Client: The target is the FAD assembly factor SdhE from Alphaproteobacteria: MAEDIEIRRKRLLHRSLYTGMKEVDILLGSFARRHLQTFTEVELDQYETLLESYDDPQIYAWAIGRDPVPPHLDTGVMKLLKAYKLSF

The starting antibody Fv is: VH: QVQLVQSGAEVKKPGASVKVSCKASGYTFTHYLIHWVRQAPGQGLEWMGYINPLNGDTKYAQNFQDRVTMTRDTSISTAYMELSRLRSDDTAVYYCARTYYRSELRELGYWGQGTTVTVSS VL: DIVMSQSPSSLSASVGDRVTITCKSSQSLYDSIVDINLLAWYQQKPGKSPKLLIYWASIRASGVPDRFSGSGSGTDFTLTISSLQPEDFATYYCQQTADGGTFGQGTKLEIK

Consultant: All structures and binding outcomes here are computed predictions, and none comes from an experiment.

Client: Numbering sequentially along the heavy chain (HC) and light chain (LC), the first candidate has tryptophan in place of LC Asp31, which hydrogen-bonds to target Tyr18. How does it fare?

Consultant: It ranks far worse than its parent, the best design so far. Tryptophan lies against target His14 and Tyr18 without the hydrogen bond, while LC Ile33 loses target Arg33 and LC Ile36 loses target Lys10. The bulky ring probably displaces this loop.

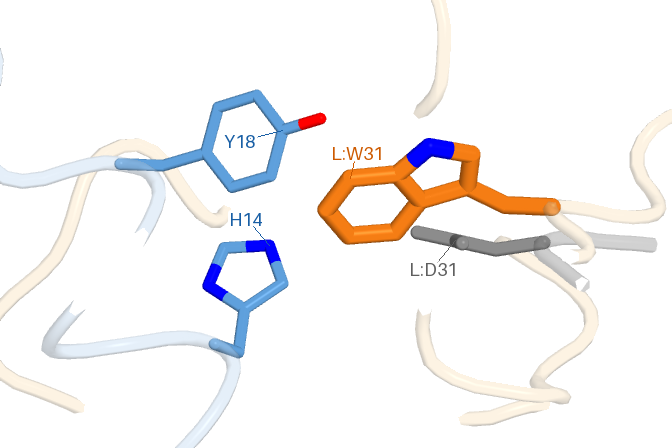
Tryptophan (orange) in place of LC Asp31 (gray), with target His14 and Tyr18 in blue. The close-ups each come from a single predicted structure, whose polar contacts are dashed; some don't hold up in repeat predictions, and the text doesn't count them.

Client: What about glutamine in place of HC Tyr101, which rests against target Arg11?

Consultant: The predicted effect is positive, and this becomes the parent. Glutamine also meets Arg11, so the contacts don't explain the gain, though a flexible polar side chain may suit that charged neighbour.

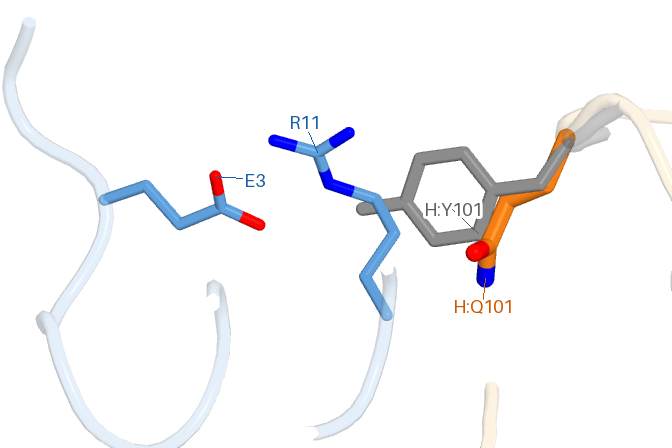
Glutamine in place of HC Tyr101, with target Glu3 and Arg11.

Client: And leucine in place of LC Ile36, which touches target Lys10?

Consultant: That ranks worse, so isoleucine stays. Leucine still reaches Lys10, but LC Val34 and LC Trp56 no longer do. Moving the side chain's branch point may disturb how they fit around the lysine.

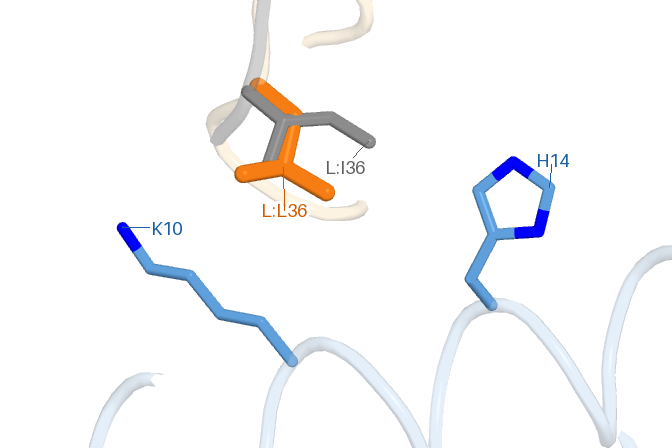
Leucine in place of LC Ile36, with target Lys10 and His14.

Client: LC Trp56 lies against Lys10, Arg11 and His14 on a target helix. What happens with valine in its place?

Consultant: The candidate is far less likely to bind, by the model. No reliable bound arrangement emerges, so there are no new contacts to describe. Valine is presumably too small to cover the same stretch of helix.

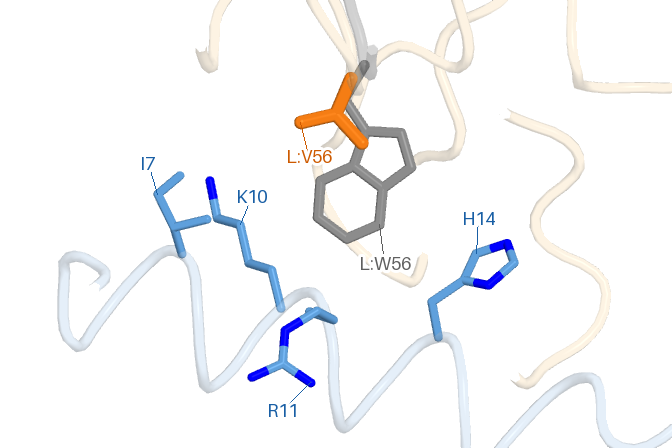
Valine in place of LC Trp56, with target Ile7, Lys10, Arg11 and His14.

Client: Next is phenylalanine in place of HC Leu33, which has no consistent contact with the target.

Consultant: It ranks better and is carried forward. The ring only grazes target Thr19 and Gly20. Elsewhere, HC Leu54 gains contact with target Asp55, HC Glu104 nears the similarly charged target Asp25, and HC Arg102 loses a hydrogen bond to the backbone of target Glu52. These mixed changes leave the cause unclear, though the ring may help seat the neighbouring loops.

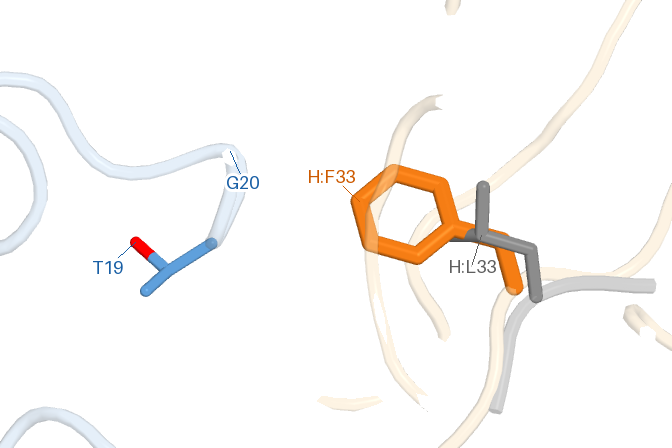
Phenylalanine in place of HC Leu33, with target Thr19 and Gly20.

Client: HC Ser103 hydrogen-bonds to target His14 and the backbone of target Tyr18. What does glutamate in its place do?

Consultant: Predicted affinity is far lower. Glutamate presses against target His14 and Arg15 but makes neither bond. HC Arg106 loses target His14, although HC Arg102 regains its bond to target Glu52. The longer side chain probably cannot fit where serine makes its bonds.

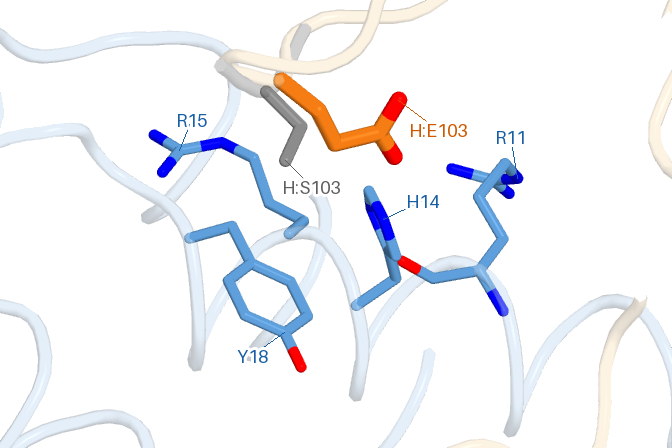
Glutamate in place of HC Ser103, with target Arg11, His14, Arg15 and Tyr18.

Client: How about leucine in place of LC Trp56, the ring against target Lys10, Arg11 and His14?

Consultant: This ranks far worse. Leucine keeps no lasting hold on the target, and a new contact between LC Ile36 and target His14 doesn't compensate. Taken with valine, this suggests that the position needs a broad ring as well as hydrophobicity.

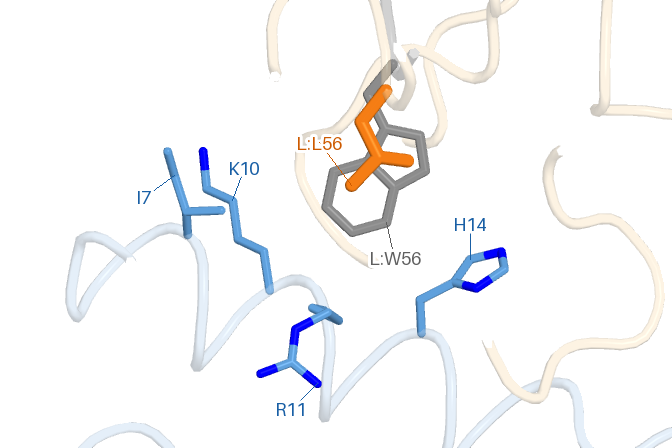
Leucine in place of LC Trp56, with target Ile7, Lys10, Arg11 and His14.

Client: And tryptophan in place of HC Ser103, the hydrogen-bond partner of target His14 and Tyr18?

Consultant: The predicted effect is strongly negative. Tryptophan leans on target Arg11 and Arg15 without serine's bonds, and HC Glu104 loses touch with target Gly20. Crowding is a likely cause.

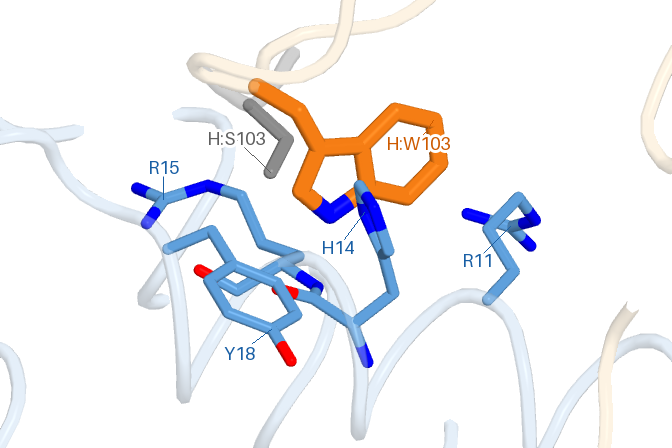
Tryptophan in place of HC Ser103, with target Arg11, His14, Arg15 and Tyr18.

Client: What comes of serine in place of HC Arg106, which sits against target His14?

Consultant: By the model, it is more likely to bind, and it becomes the parent. The new serine only brushes His14, while HC Ser103 settles against that histidine and HC Gln101 loses target Arg11. Removing a long, positive side chain may ease crowding or repulsion beside this basic helix.

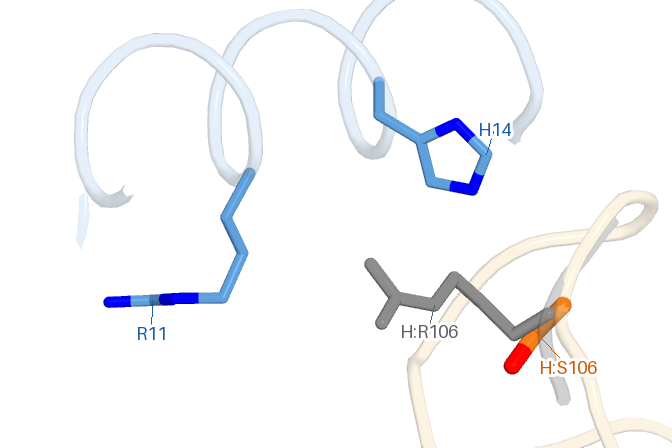
Serine in place of HC Arg106, with target Arg11 and His14.

Client: HC Ser103 now both touches and hydrogen-bonds to target His14. What if arginine takes its place?

Consultant: The candidate ranks far worse. Arginine keeps both interactions and LC Ile36 gains target His14, but HC His31 no longer rests against target Asp55. The contacts hardly explain so large a drop. Size may again be responsible, perhaps compounded by positive charge.

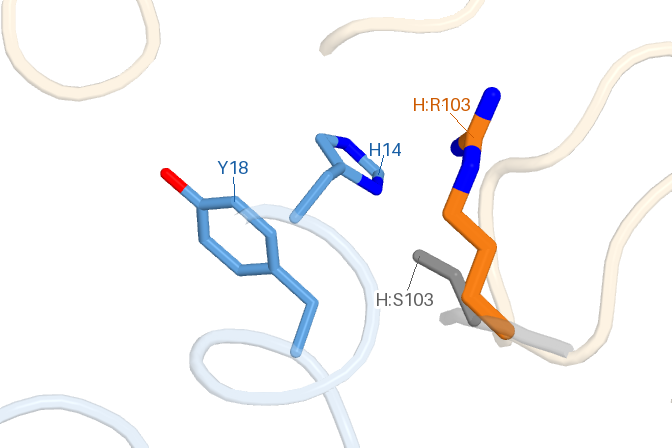
Arginine in place of HC Ser103, with target His14 and Tyr18.

Client: How does tryptophan in place of HC Ser103 fare in this parent, where the serine bonds to target His14?

Consultant: Predicted affinity is much lower. Tryptophan sits instead against target Arg15, Leu51 and Glu52. HC Glu104 loses its backbone hydrogen bond with target Tyr18, and HC His31 its close fit with target Tyr54 and Asp55. The binder appears to shift to accommodate the ring.

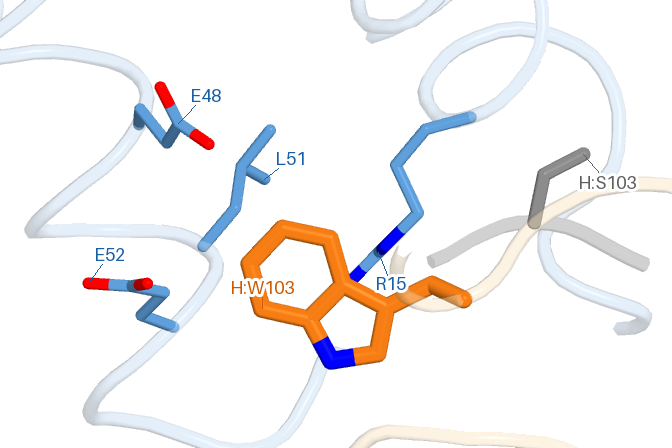
Tryptophan in place of HC Ser103, with the old binder overlaid on the new pose beside target Arg15, Glu48, Leu51 and Glu52.

Client: Next is leucine in place of HC Asn52, which just skims target Thr19 and Met21.

Consultant: It ranks about the same, so the parent stays. Leucine makes fuller contact with Met21, and HC Phe33 with target Thr19. Leucine suits methionine chemically, but the added contact apparently contributes little.

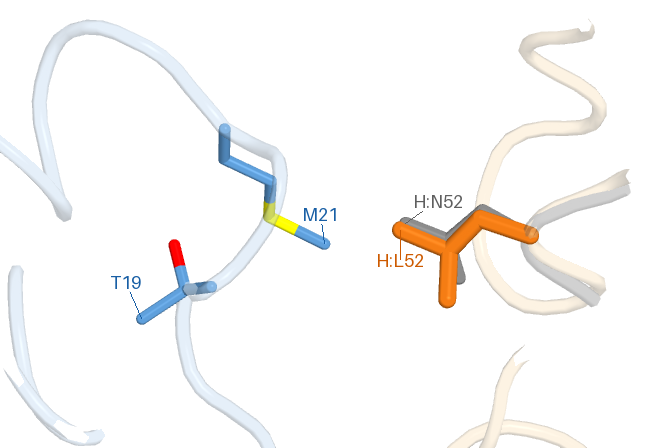
Leucine in place of HC Asn52, with target Thr19 and Met21.

Client: HC His31 touches target Tyr54 and Asp55, hydrogen-bonding to the latter. What about arginine in its place?

Consultant: The predicted effect is neutral, and histidine is kept. Arginine stays against Tyr54, forms a salt bridge with Asp55 and bonds to the backbone of target Ser53. The cost of immobilising arginine and stripping away its water may cancel those gains.

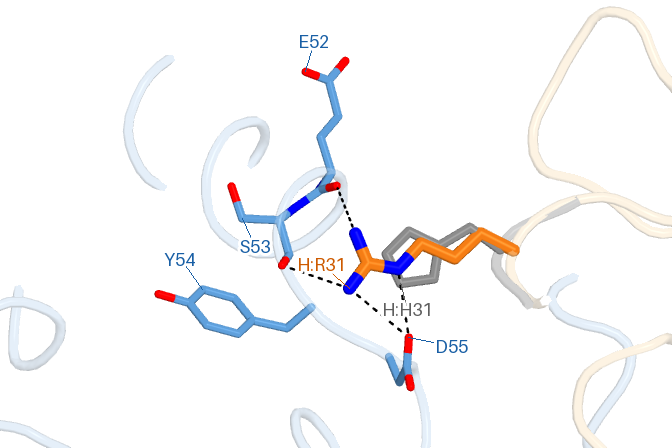
Arginine in place of HC His31, with target Glu52, Ser53, Tyr54 and Asp55.

Client: And valine in place of HC Leu54, which contacts target Met21, Asp55 and Pro57?

Consultant: Predicted affinity is essentially unchanged, as is the parent. Valine gives up only Met21. Meanwhile HC Thr30 hydrogen-bonds to target Asp55, HC His31 meets target Ser53 and HC Phe33 meets target Thr19. The site seems able to adjust to a shorter side chain.

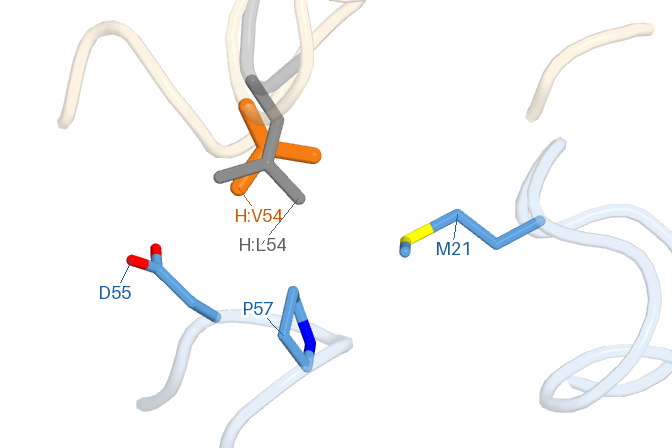
Valine in place of HC Leu54, with target Met21, Asp55 and Pro57.

Client: What of proline in place of HC Tyr32, which has no persistent target contact?

Consultant: That replacement ranks worse. Proline doesn't engage the target either, and the adjacent HC His31 loses its snug contact with target Asp55. Proline's constrained backbone may distort the loop.

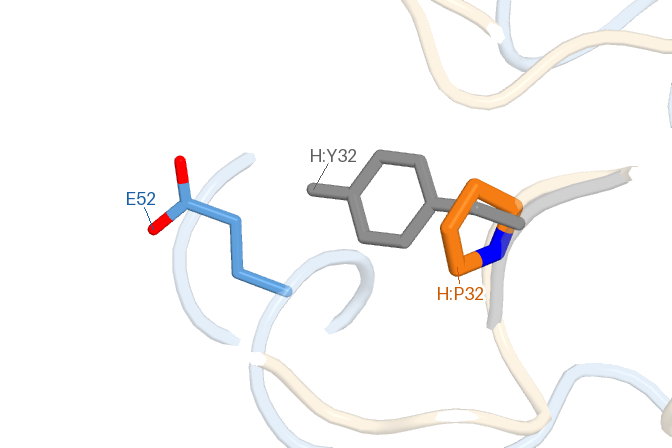
Proline in place of HC Tyr32, with target Glu52.

Client: LC Ile59 leans on target Ile7. How does asparagine do in its place?

Consultant: It is about as likely to bind, by the model, and isn't carried forward. Asparagine scarcely reaches Ile7, which suggests that this hydrophobic contact matters little.

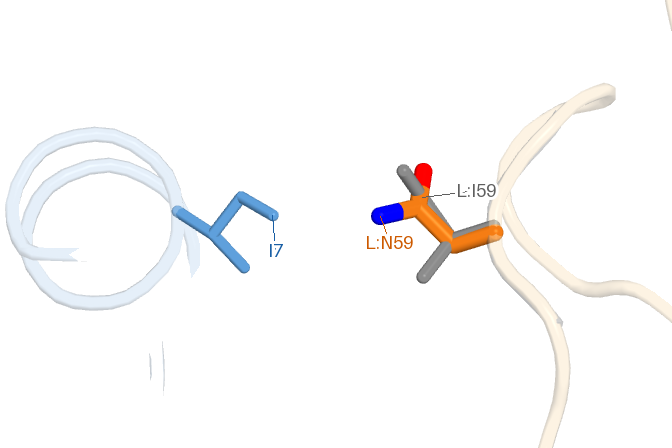
Asparagine in place of LC Ile59, with target Ile7.

Client: And asparagine in place of HC Leu54, the neighbour of target Met21, Asp55 and Pro57?

Consultant: It ranks roughly level with the parent, so leucine stays. Asparagine keeps Met21 and Pro57, while HC Asn55 gains target Met21 and HC Phe33 gains target Thr19. As with valine, nearby adjustments may offset a lost contact.

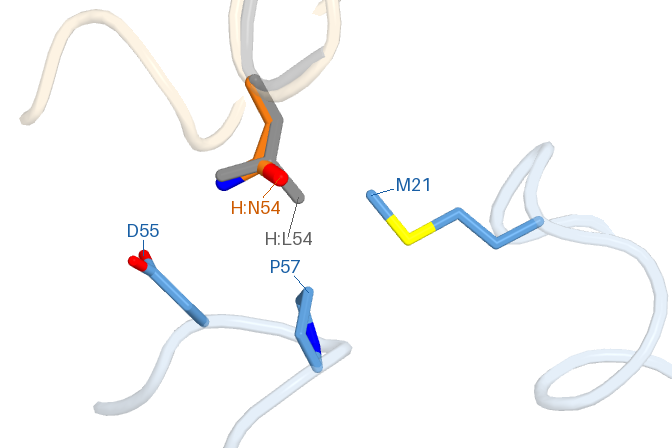
Asparagine in place of HC Leu54, with target Met21, Asp55 and Pro57.

Client: Which candidate is best overall?

Consultant: The one with glutamine in place of HC Tyr101, phenylalanine in place of HC Leu33 and serine in place of HC Arg106. It ranks far better than the start, and its interface is predicted with confidence.

Its sequence is: VH: QVQLVQSGAEVKKPGASVKVSCKASGYTFTHYFIHWVRQAPGQGLEWMGYINPLNGDTKYAQNFQDRVTMTRDTSISTAYMELSRLRSDDTAVYYCARTYQRSELSELGYWGQGTTVTVSS VL: DIVMSQSPSSLSASVGDRVTITCKSSQSLYDSIVDINLLAWYQQKPGKSPKLLIYWASIRASGVPDRFSGSGSGTDFTLTISSLQPEDFATYYCQQTADGGTFGQGTKLEIK

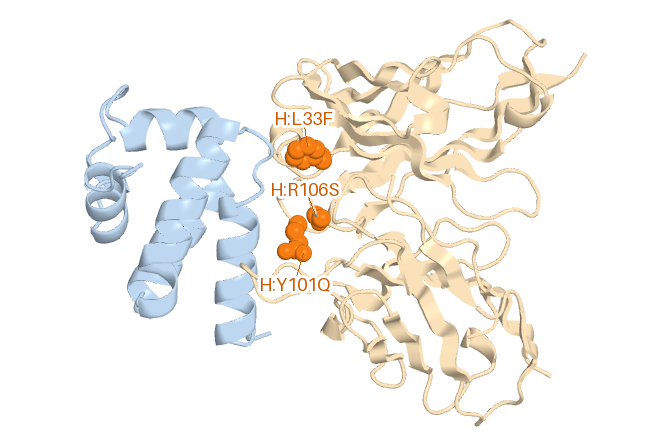
The whole final complex, with the target pale blue, the binder pale orange and the side chains that differ from the start as orange spheres.

Client: What does this target want from a binder?

Consultant: The predictions favor a close fit along the target helix bearing Lys10, Arg11 and His14 and the loop after it. That means a broad aromatic ring at LC Trp56, a small hydrogen-bonding side chain at HC Ser103, and a compact polar partner for target Tyr18 at LC Asp31. In the modelled complex, hydrophobic LC Ile33 and Val34 add to this fit, and HC Glu104 pairs backbones with target Tyr18. Salt bridges join LC Asp35 to target Lys10 and HC Arg102 to target Asp56, though no replacement tests them.

Around these contacts, the predictions favor HC Phe33, Gln101 and Ser106, even though they end up touching the target little. HC positions 31, 52 and 54 and LC position 59 tolerate the replacements tried. The changes to avoid are large side chains at HC 103 whatever their charge, smaller aliphatic ones at LC 56, tryptophan at LC 31, leucine at LC 36 and proline at HC 32.